Designing an antibody Fv against an ASCH domain-containing protein

The target is an ASCH domain-containing protein, and the sequence used here may be a single domain of it. The binder is an antibody Fv, made of heavy and light variable domains, and it sits on a surface formed largely by loops and neighboring strands.

Target sequence: MAIITFSLTRDELLSGQKTVTRRDWKPSHMANWQRWYDEGRHIHDAYDRIPIAGGSKIAEIRLTERPYWEALENMPKDDLQAEGGMADSLEQFYDLVGLPPSHEVAVVRFELVEAEVAVC

Starting design: VH: QVQLQQPGAELVRPGASVKLSCKASGYISPNYVSNWFKQRPDQGLEWIGRIDMKTGDTHYNQKFKDKAILTVDRSSSTAYMQLSSLTSEDSAVYYCTRIVLTDLSDYGRIYWGQGTSVTVSS VL: DVVMTQTPLSLPVSLGDQASISCRSSQTLGKNDDDIHNHWYLQKPGQSPKLLIYKTFYRMSGVPDRFSGSGSGTDFTLKISRVEAEDLGVYFCSQTFNGDWTFGGGTKLEIK

Modelled complex:
């Protein structure tokens, strides 16, 4: 089971605002997440950082659909808030992630199940 | 891209203190964690502690909590480690690192400094 | 207080040989067999350590596919299928499961 981290959107995850995250995953990493979903494993551990940066589990999330590939240019505008509201426009979002609009990313949709730490 | 600059060497007297610097070039964001390591020739690597470059929050290996103090200067993107009450056991190479904090990837990207050789001699 | 025990301390090889380095932890480094917080580093002479394998199985970007990691429970292995001259140096295993780092004692990969 791979860890999924929310280093920059920790508070948005813990409040329940963040319900989608886009990841620049390798195909093998995506294949594991898709396989876990197909096997009925929809609950995963969310960390605030990777372990070598001192991260720990802060929550559990439940995937609400199978992870899928999507070009950034096809991102729905409604996802701007669901990503955590860090960008006010799609153009700002592309700048934040530093990837071209044609770049395909993994889209992971989820809901917060349980917070392991208090929301500050 | 990110390069970490550490002084090459420090020669210090027993009982003194030294403050080692680790400055990032090309760095414009505080979204990093800096870990520090000690390496002696026949004892391998030891982790000293880490500091969040944005918040200044620290976490230490218990062995080093009375030896090392980690700080940051956010304006210069520089992490510091002060070593106190130096003895010959503190003679080692000290590495700083930076680990990227990001929501785009769940695997680490780590940058290493070249290390500072500290020699404690009377 | 997690102890990492690495063997062998020295591993003489001929170029083209397989190489295998073992590491054992004093406790499990994760909750299951696909979440194991063991890592592998290579330190070449005069250089800082370089992360090769992350979380037991995952090669870092730019690491050749002749490197592979495996492990379960408290036993971890780094394998090199065909040793090349650029692979020579000291290999360290490490753990970060509790947010603290500890390292194995190192394995020097050197020519016979």
């Amino acid at each position: 089971m791979a860890i999924i981290t929310f280093s920059l959107t920790r508070d948005e995850l813990l409040s329940g605002q963040k319900t989608v995250t886009r990841r620049d995953w390798k195909p093998s990493h995506m294949a594991n997440w898709q396989r876990w979903y197909d096997e009925g494993r929809h609950i995963h551990d969310a960390y605030d950082r990777i372990p070598i940066a001192g991260g720990s589990k802060i929550a559990e999330i439940r995937l609400t659909e199978r992870p899928y590939w999507e070009a950034l240019e096809n991102m729905p505008k409604d996802d701007l808030q669901a990503e955590g509201g860090m960008a006010d426009s799609l153009e700002q979002f592309y700048d934040l992630v530093g990837l071209p609009p044609s770049h395909e990313v993994a889209v992971v949709r989820f809901e917060l199940v349980e917070a392991e730490v208090a929301v500050c | 891209q990110v390069q970490l600059q550490q002084p090459g060497a420090e020669l210090v007297r027993p009982g003194a203190s030294v403050k080692l610097s680790c400055k990032a070039s090309g760095y414009i964001s505080p979204n990093y964690v800096s870990n520090w390591f000690k390496q002696r020739p026949d004892q391998g690597l030891e982790w000293i502690g880490r500091i969040d470059m944005k918040t200044g929050d620290t976490h230490y290996n218990q062995k080093f909590k009375d030896k090392a103090i980690l700080t940051v200067d956010r304006s210069s993107s520089t992490a510091y480690m002060q070593l106190s009450s130096l003895t010959s056991e503190d003679s080692a190479v000290y590495y700083c690192t930076r680990i990227v904090l990001t929501d785009l990837s769940d695997y680490g990207r780590i940058y290493w400094g070249q290390g500072t050789s500290v020699t404690v001699s009377s | 207080d997690v102890v990492m025990t690495q063997t062998p301390l020295s591993l003489p090889v001929s170029l083209g040989d397989q190489a295998s380095i073992s590491c054992r932890s004093s406790q499990t480094l994760g909750k299951n067999d696909d979440d194991i917080h063991n890592h592998w580093y290579l330190q070449k002479p005069g250089q800082s350590p370089k992360l090769l394998i992350y979380k037991t199985f995952y090669r870092m970007s730019g690491v050749p596919d002749r490197f592979s990691g495996s492990g379960s429970g408290t036993d971890f292995t780094l394998k090199i299928s065909r040793v090349e001259a650029e692979d020579l140096g000291v290999y360290f295993c490490s753990q970060t499961f509790n947010g603290d780092w500890t390292f194995g004692g190192g394995t020097k990969l050197e020519i016979k």

The site includes the target's N-terminal stretch from Met1 to Thr9, the segment from Arg23 to His29, and a loop from Arg49 to Gly54. At the start, CDR-H3 reaches all three, while residues from both antibody chains gather around target Ile52. Binder residues are labeled heavy or light and are numbered sequentially along each chain, not by an antibody numbering scheme.

All structures and outcomes here are computed predictions, and none has been confirmed by experiment. Each mutant is compared with its parent, the best design up to that point.

1. Due to heavy R50Y, the predicted interaction is severely undermined, and the parent is kept. Heavy Arg50, in CDR-H2, rests against target Gly54. Tyrosine keeps that contact and adds a hydrogen bond to the Gly54 backbone, while light His37 loses its contact with target Pro51. A rigid ring may sit less comfortably beside this loop than flexible arginine does, although the local contacts alone would not suggest so large a loss.

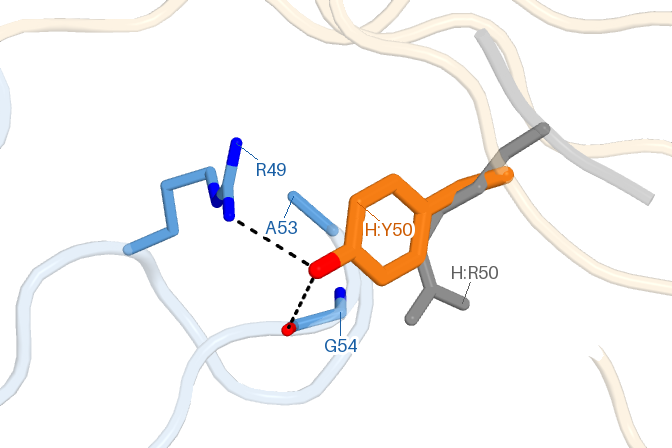
Heavy R50Y beside target Arg49, Ala53 and Gly54, with the old side chain in gray, the new one in orange and target residues in blue. Only one of the repeated predictions is pictured each time, with dashes for its possible hydrogen bonds; the text counts only contacts that most of the models share.

2. Light D33K, within CDR-L1, is predicted to disfavor binding, so the parent stays. Neither aspartate nor lysine makes a lasting contact with the target here. Elsewhere, light Asp35 and His37 pick up target Tyr47, and light Lys55 reaches target Ile3, gains that do not explain the decline. One possibility is electrostatic, since the change puts a positive charge in the neighborhood of target Arg41.

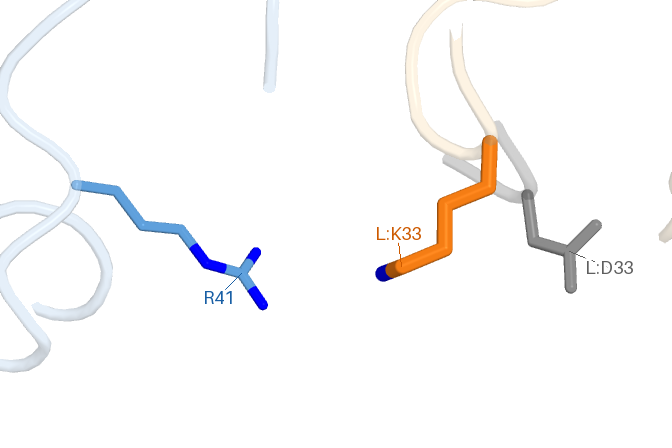
Light D33K, shown with target Arg41.

3. If light D35N is introduced, the predicted verdict for binding is a large impairment, and the change is dropped. Light Asp35, also in CDR-L1, only grazes target Met1 and Ile3. Asparagine lies more fully against Ile3, and light Lys31 is no longer near the like charge of target Lys57. Both shifts look harmless, so the contacts leave the result unexplained. Because the two side chains are almost the same size, the charge or hydrogen-bonding pattern of aspartate is probably what matters.

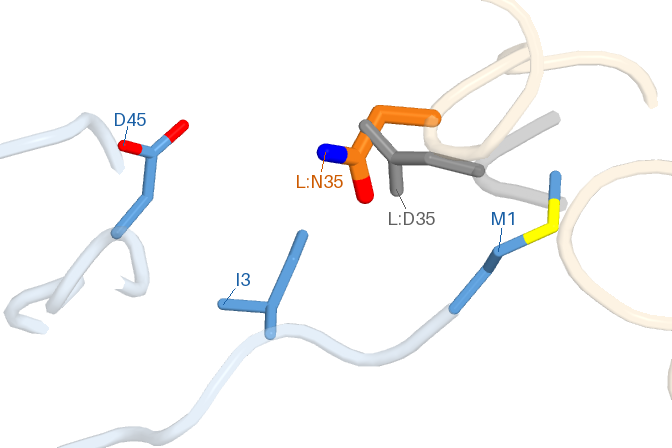
Light D35N with target Met1, Ile3 and Asp45.

4. Due to heavy D103E, the modelled interaction is weakened, and the parent remains. Heavy Asp103, in CDR-H3, lies against target Phe6 and Leu8 and hydrogen bonds to the backbone of Ser7, Leu8 and Thr9 and to the Thr9 side chain. Its own backbone bonds to target Arg23. Glutamate keeps all this and adds a salt bridge to target Lys18, but heavy Asp106 loses its contact with target Ile4 and its bond to the Thr5 backbone. The extra methylene probably displaces the loop, at a cost the salt bridge does not repay.

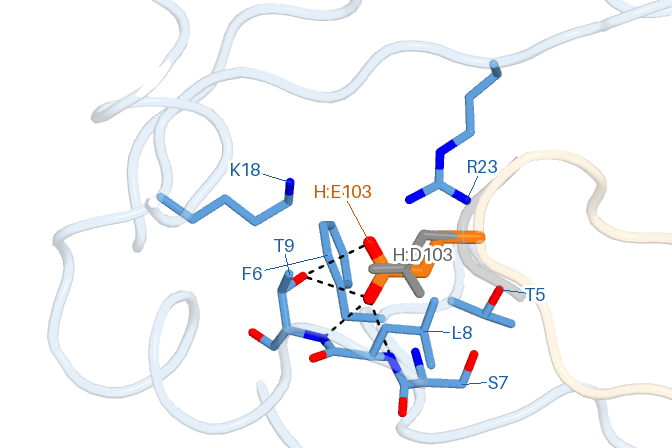
Heavy D103E among target Thr5, Phe6, Ser7, Leu8, Thr9, Lys18 and Arg23.

5. Light H37F, within CDR-L1, is predicted to favor binding, and this mutant becomes the parent. Histidine touches only target Pro51, whereas phenylalanine spans Pro51 and Ile3. Both partners are nonpolar, so a larger ring with no polar atoms to bury plausibly suits them better. Light Asp35 also gains a hydrogen bond to the target Ile3 backbone, and heavy Leu104 gains packing against target Asp24 and Leu99, although heavy Arg50 leaves target Gly54.

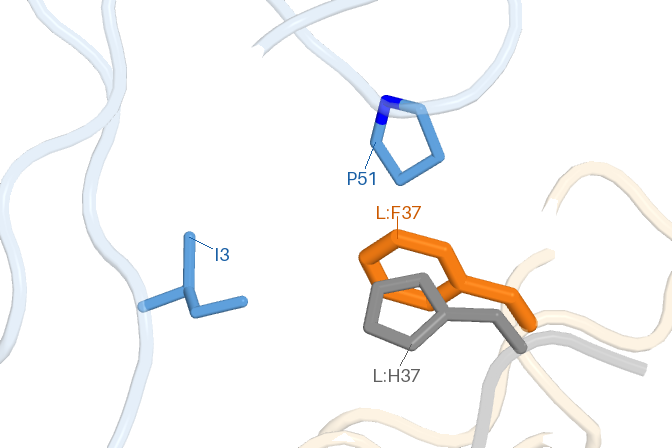
Light H37F with target Ile3 and Pro51.

6. If light D33K is introduced into this new parent, the prediction for binding is again impairment, and aspartate is retained. As before, neither side chain holds on to the target. This time heavy Leu104 loses its packing against target Asp24 and Leu99, and heavy Arg50 comes near the like charge of target Arg49. The same outcome in two backgrounds, with different distant shifts, suggests that charge or loop shape matters here even without direct contact.

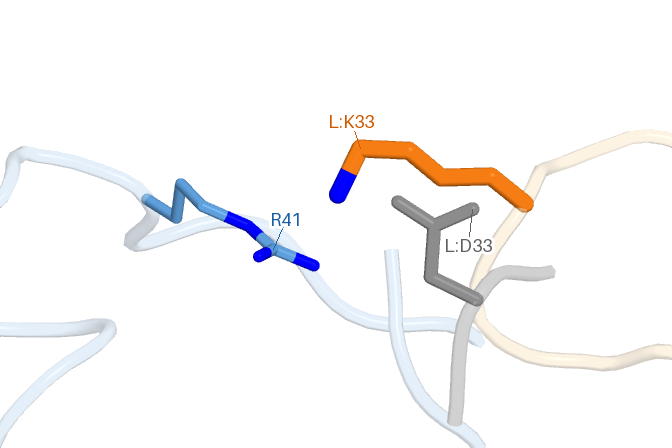
Light D33K in the Phe37 background, shown with target Arg41.

7. With light K31R, the predicted interaction is essentially undisturbed, and the parent keeps its lysine. In the parent, light Lys31 of CDR-L1 leans on target Ile3, and arginine does the same. Each offers a long aliphatic stem ending in a positive charge, which probably makes them equivalent for this contact.

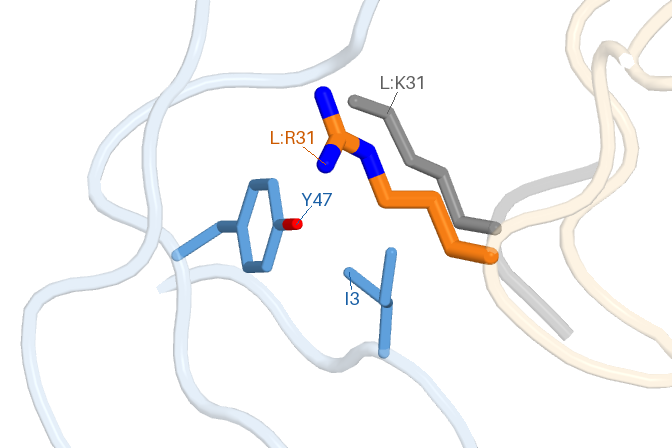
Light K31R with target Ile3 and Tyr47.

8. Heavy R50D, within CDR-H2, strongly disfavors binding in the prediction and is discarded. Heavy Arg50 now rests on target Ala53, while the short aspartate makes no lasting contact. Heavy Val33 also loses target Arg49, and the bonds from heavy Asn35 and Asp106 to the backbone of target Ile52 and Thr5, respectively, disappear. An acid might seem attractive near target Arg49, but no salt bridge forms. Taken with the tyrosine mutant, this suggests that the position needs arginine's combination of reach, flexibility and charge, or some part of it.

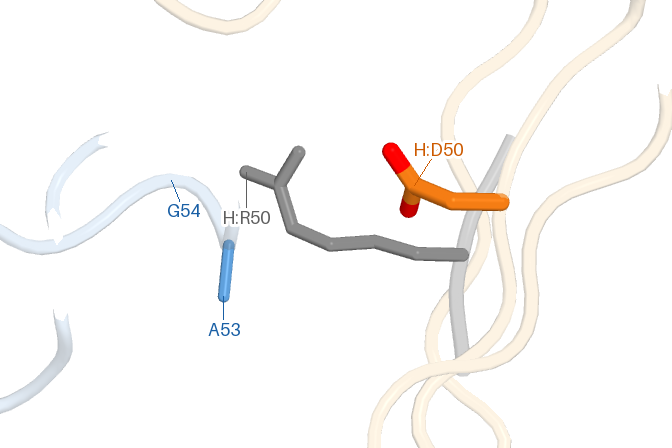
Heavy R50D with target Ala53 and Gly54.

9. If light F37D is introduced, the expected result is a severe impairment of binding, so phenylalanine stays. Aspartate still touches target Pro51 but no longer reaches Ile3. CDR-L1 finds new polar partners, with light Lys31 pairing with target Asp45 and light Asp34 bonding to target Trp36, while several heavy-chain contacts are lost. The likely problem is a small, charged group in a place where a ring had covered nonpolar surface.

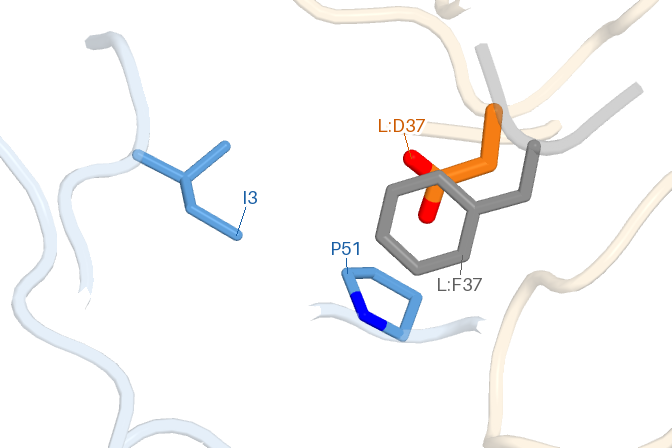
Light F37D with target Ile3 and Pro51.

10. Due to heavy L104G, the computed interaction is undermined, and the parent is unchanged. Heavy Leu104, in CDR-H3, nestles against target Arg23, Asp24, Val97 and Leu99. Glycine preserves the backbone-to-backbone hydrogen bond with Asp24 but gives up all of that packing. The backbone bond therefore appears insufficient by itself, and glycine may also loosen the loop.

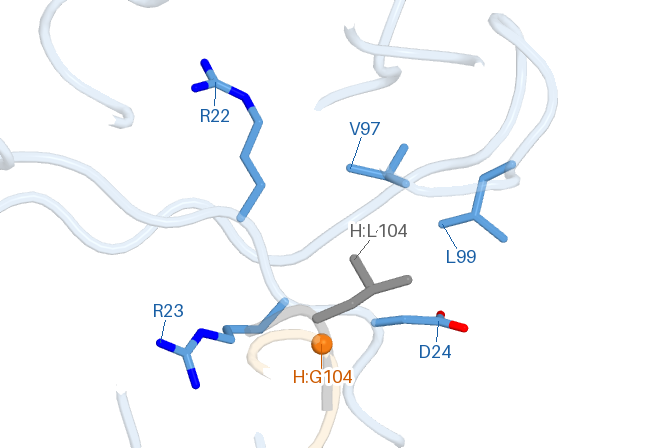
Heavy L104G with target Arg22, Arg23, Asp24, Val97 and Leu99.

11. Heavy V33Y, within CDR-H1, is predicted to disfavor binding heavily and is not carried forward. Valine fits against target Arg49 and Ala53. Tyrosine keeps both contacts and adds a hydrogen bond to Arg49, but heavy Asn35, Ile99 and Asp103 lose their bond or packing with target Ile52, Ile50 and Thr9, respectively. The larger ring probably pushes the target loop out of its seat. A new hydrogen bond must always be weighed against what happens around it.

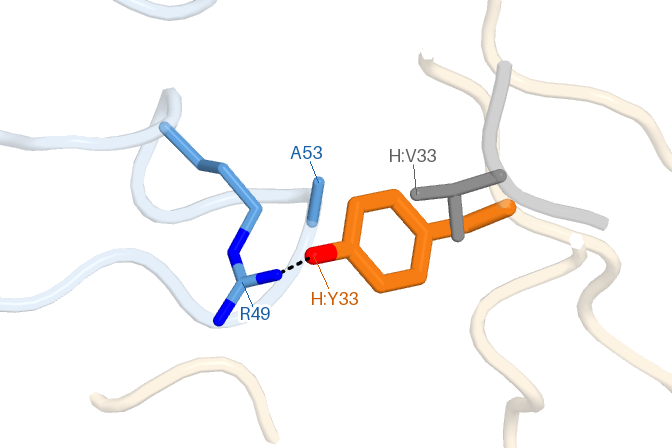
Heavy V33Y with target Arg49 and Ala53.

12. If heavy G108P is introduced, the predicted verdict for binding is improvement, and this mutant takes over as parent. Heavy Gly108, in CDR-H3, hardly reaches target Ile50, whereas the proline ring lies against both Ile50 and Ile52. Proline supplies compact nonpolar surface and restricts the backbone, and either effect could help. The gain comes even though heavy Arg50 moves near target Arg49 and light Arg59 loses a backbone hydrogen bond to target Lys26.

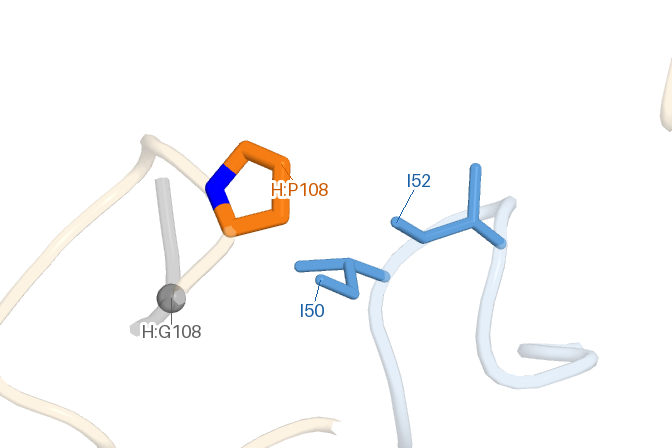
Heavy G108P with target Ile50 and Ile52.

13. Due to heavy L101Y, the interaction is predicted to weaken, and leucine is kept. At this CDR-H3 position, both side chains touch target Ser7 and Arg49. Heavy Asp103 gains hydrogen bonds to target Thr5 and Ser7, but heavy Val33 loses target Arg49 and heavy Asn35 loses target Ile52. As at heavy position 33, added bulk beside Arg49 seems to disturb the fit without recruiting new partners.

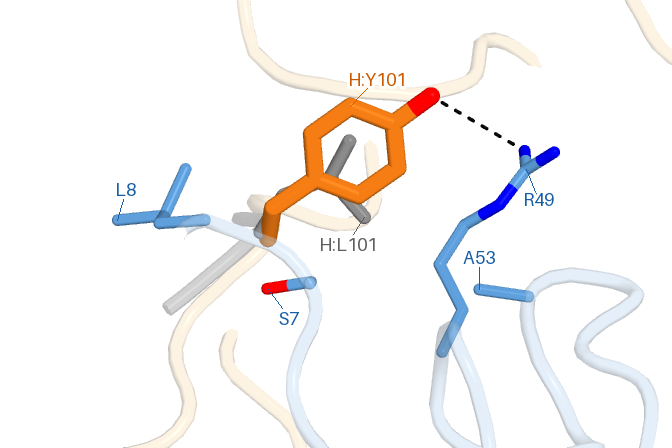
Heavy L101Y with target Ser7, Leu8, Arg49 and Ala53.

14. Light W101E, within CDR-L3, has a roughly neutral influence on predicted binding, and the parent stands. Tryptophan lies against target Ile52, which glutamate only brushes, and heavy Pro108 also loses that residue. Meanwhile, light Asp35 gains contacts with target Ala2, and heavy Arg50 moves away from target Arg49 and packs on Ala53. These shifts may offset the loss, or the tryptophan may simply contribute less than its size suggests.

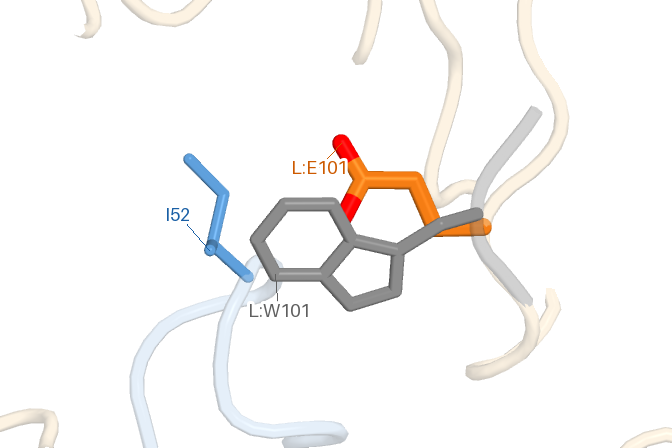
Light W101E with target Ile52.

15. If heavy N35S is introduced, the expected verdict for binding is no real change, so the parent is retained. Heavy Asn35, in CDR-H1, hydrogen bonds to the target Ile52 backbone, while the shorter serine makes no lasting contact. Heavy Ile110 gains contact with Ile52, and heavy Ile99 and Pro108 lose target Ile50. The hydrogen bond thus looks dispensable, and its loss in earlier mutants is more likely a sign of a shifted fit than the main cause of their decline.

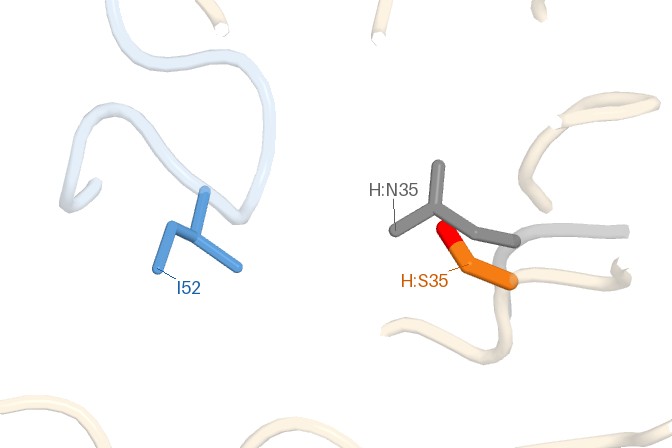
Heavy N35S with target Ile52.

16. Due to light F37Y, the modelled interaction is undermined, and phenylalanine remains. Tyrosine keeps target Pro51 but loses Ile3, and its hydroxyl finds no hydrogen-bond partner on the target. Light Asp33 gains a salt bridge to target Arg41, but light His39 loses target Ile52 and heavy Ile99 loses target Ile50. Of the four residues tested here, only phenylalanine reaches both Ile3 and Pro51, which suggests that the ring needs to be wholly nonpolar.

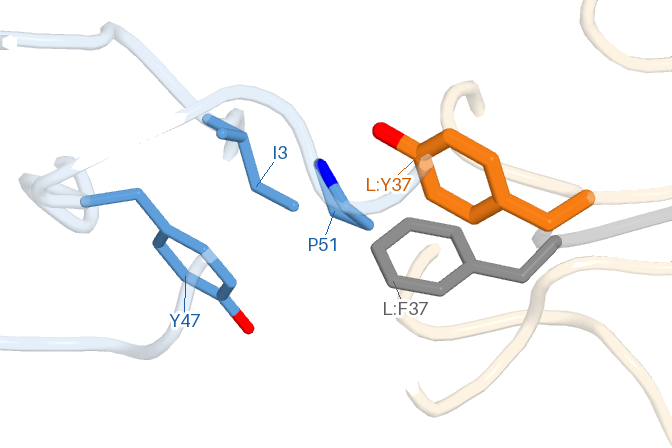
Light F37Y with target Ile3, Tyr47 and Pro51.

17. Heavy D103I, within CDR-H3, is predicted to disfavor binding sharply and is set aside. Isoleucine packs against target Leu8, Met86, Leu96 and Val97, but all of aspartate's hydrogen bonds to target Ser7, Leu8, Thr9 and Arg23 disappear. New hydrophobic contact apparently cannot replace this polar anchor. Glutamate keeps the bonds and loses less, so the carboxylate seems to matter most, with side-chain length refining the fit.

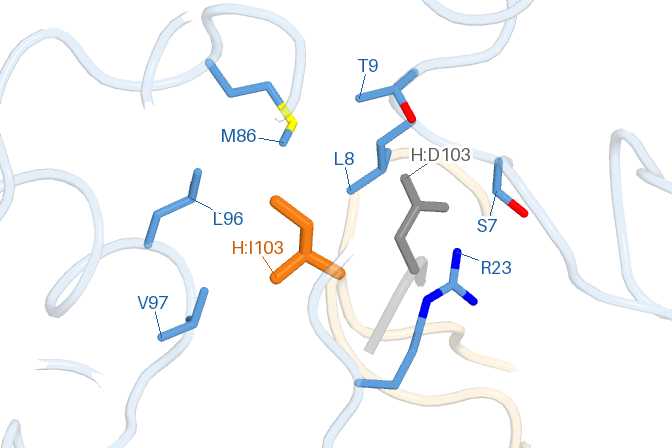
Heavy D103I with target Ser7, Leu8, Thr9, Arg23, Met86, Leu96 and Val97.

The best design overall is mutant 12, which carries light H37F + heavy G108P. Its predicted binding is far better than that of the starting design, and its interface is modelled with confidence.

Final design: VH: QVQLQQPGAELVRPGASVKLSCKASGYISPNYVSNWFKQRPDQGLEWIGRIDMKTGDTHYNQKFKDKAILTVDRSSSTAYMQLSSLTSEDSAVYYCTRIVLTDLSDYPRIYWGQGTSVTVSS VL: DVVMTQTPLSLPVSLGDQASISCRSSQTLGKNDDDIFNHWYLQKPGQSPKLLIYKTFYRMSGVPDRFSGSGSGTDFTLKISRVEAEDLGVYFCSQTFNGDWTFGGGTKLEIK

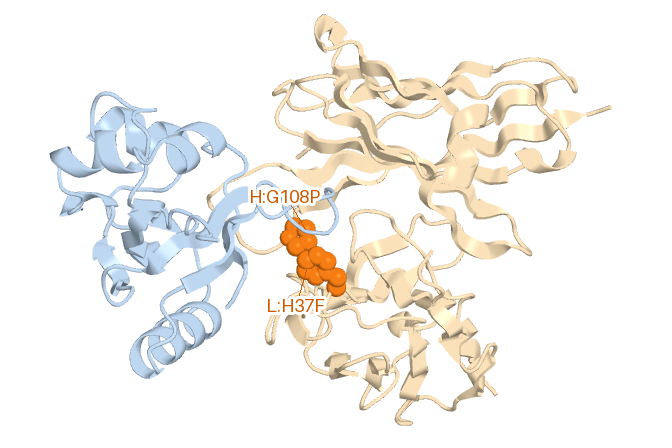
The whole final complex, with the target in pale blue, the binder in pale orange and the side chains that differ from the start as orange spheres.

For this target, the predictions favor a polar anchor combined with closely fitted nonpolar contacts. The anchor is heavy Asp103, a short carboxylate bonded to the target backbone from Ser7 to Thr9, with heavy Leu104 beside it providing packing near target Val97. On the nonpolar side, they favor phenylalanine at light 37 across target Ile3 and Pro51, and proline at heavy 108 against target Ile50 and Ile52. Along the target loop from Arg49 to Gly54, they favor the aliphatic heavy Val33 and Leu101 and the long heavy Arg50. In CDR-L1, they favor keeping the acidic light Asp33 and Asp35.

The substitutions tested at light 31, light 101 and heavy 35 make little predicted difference. The changes to avoid are tyrosine at heavy 33, 50 or 101, aspartate at heavy 50, polar groups at light 37, removal of the heavy 104 side chain, loss of negative charge at light 33 or 35, and a longer or nonpolar replacement for heavy Asp103.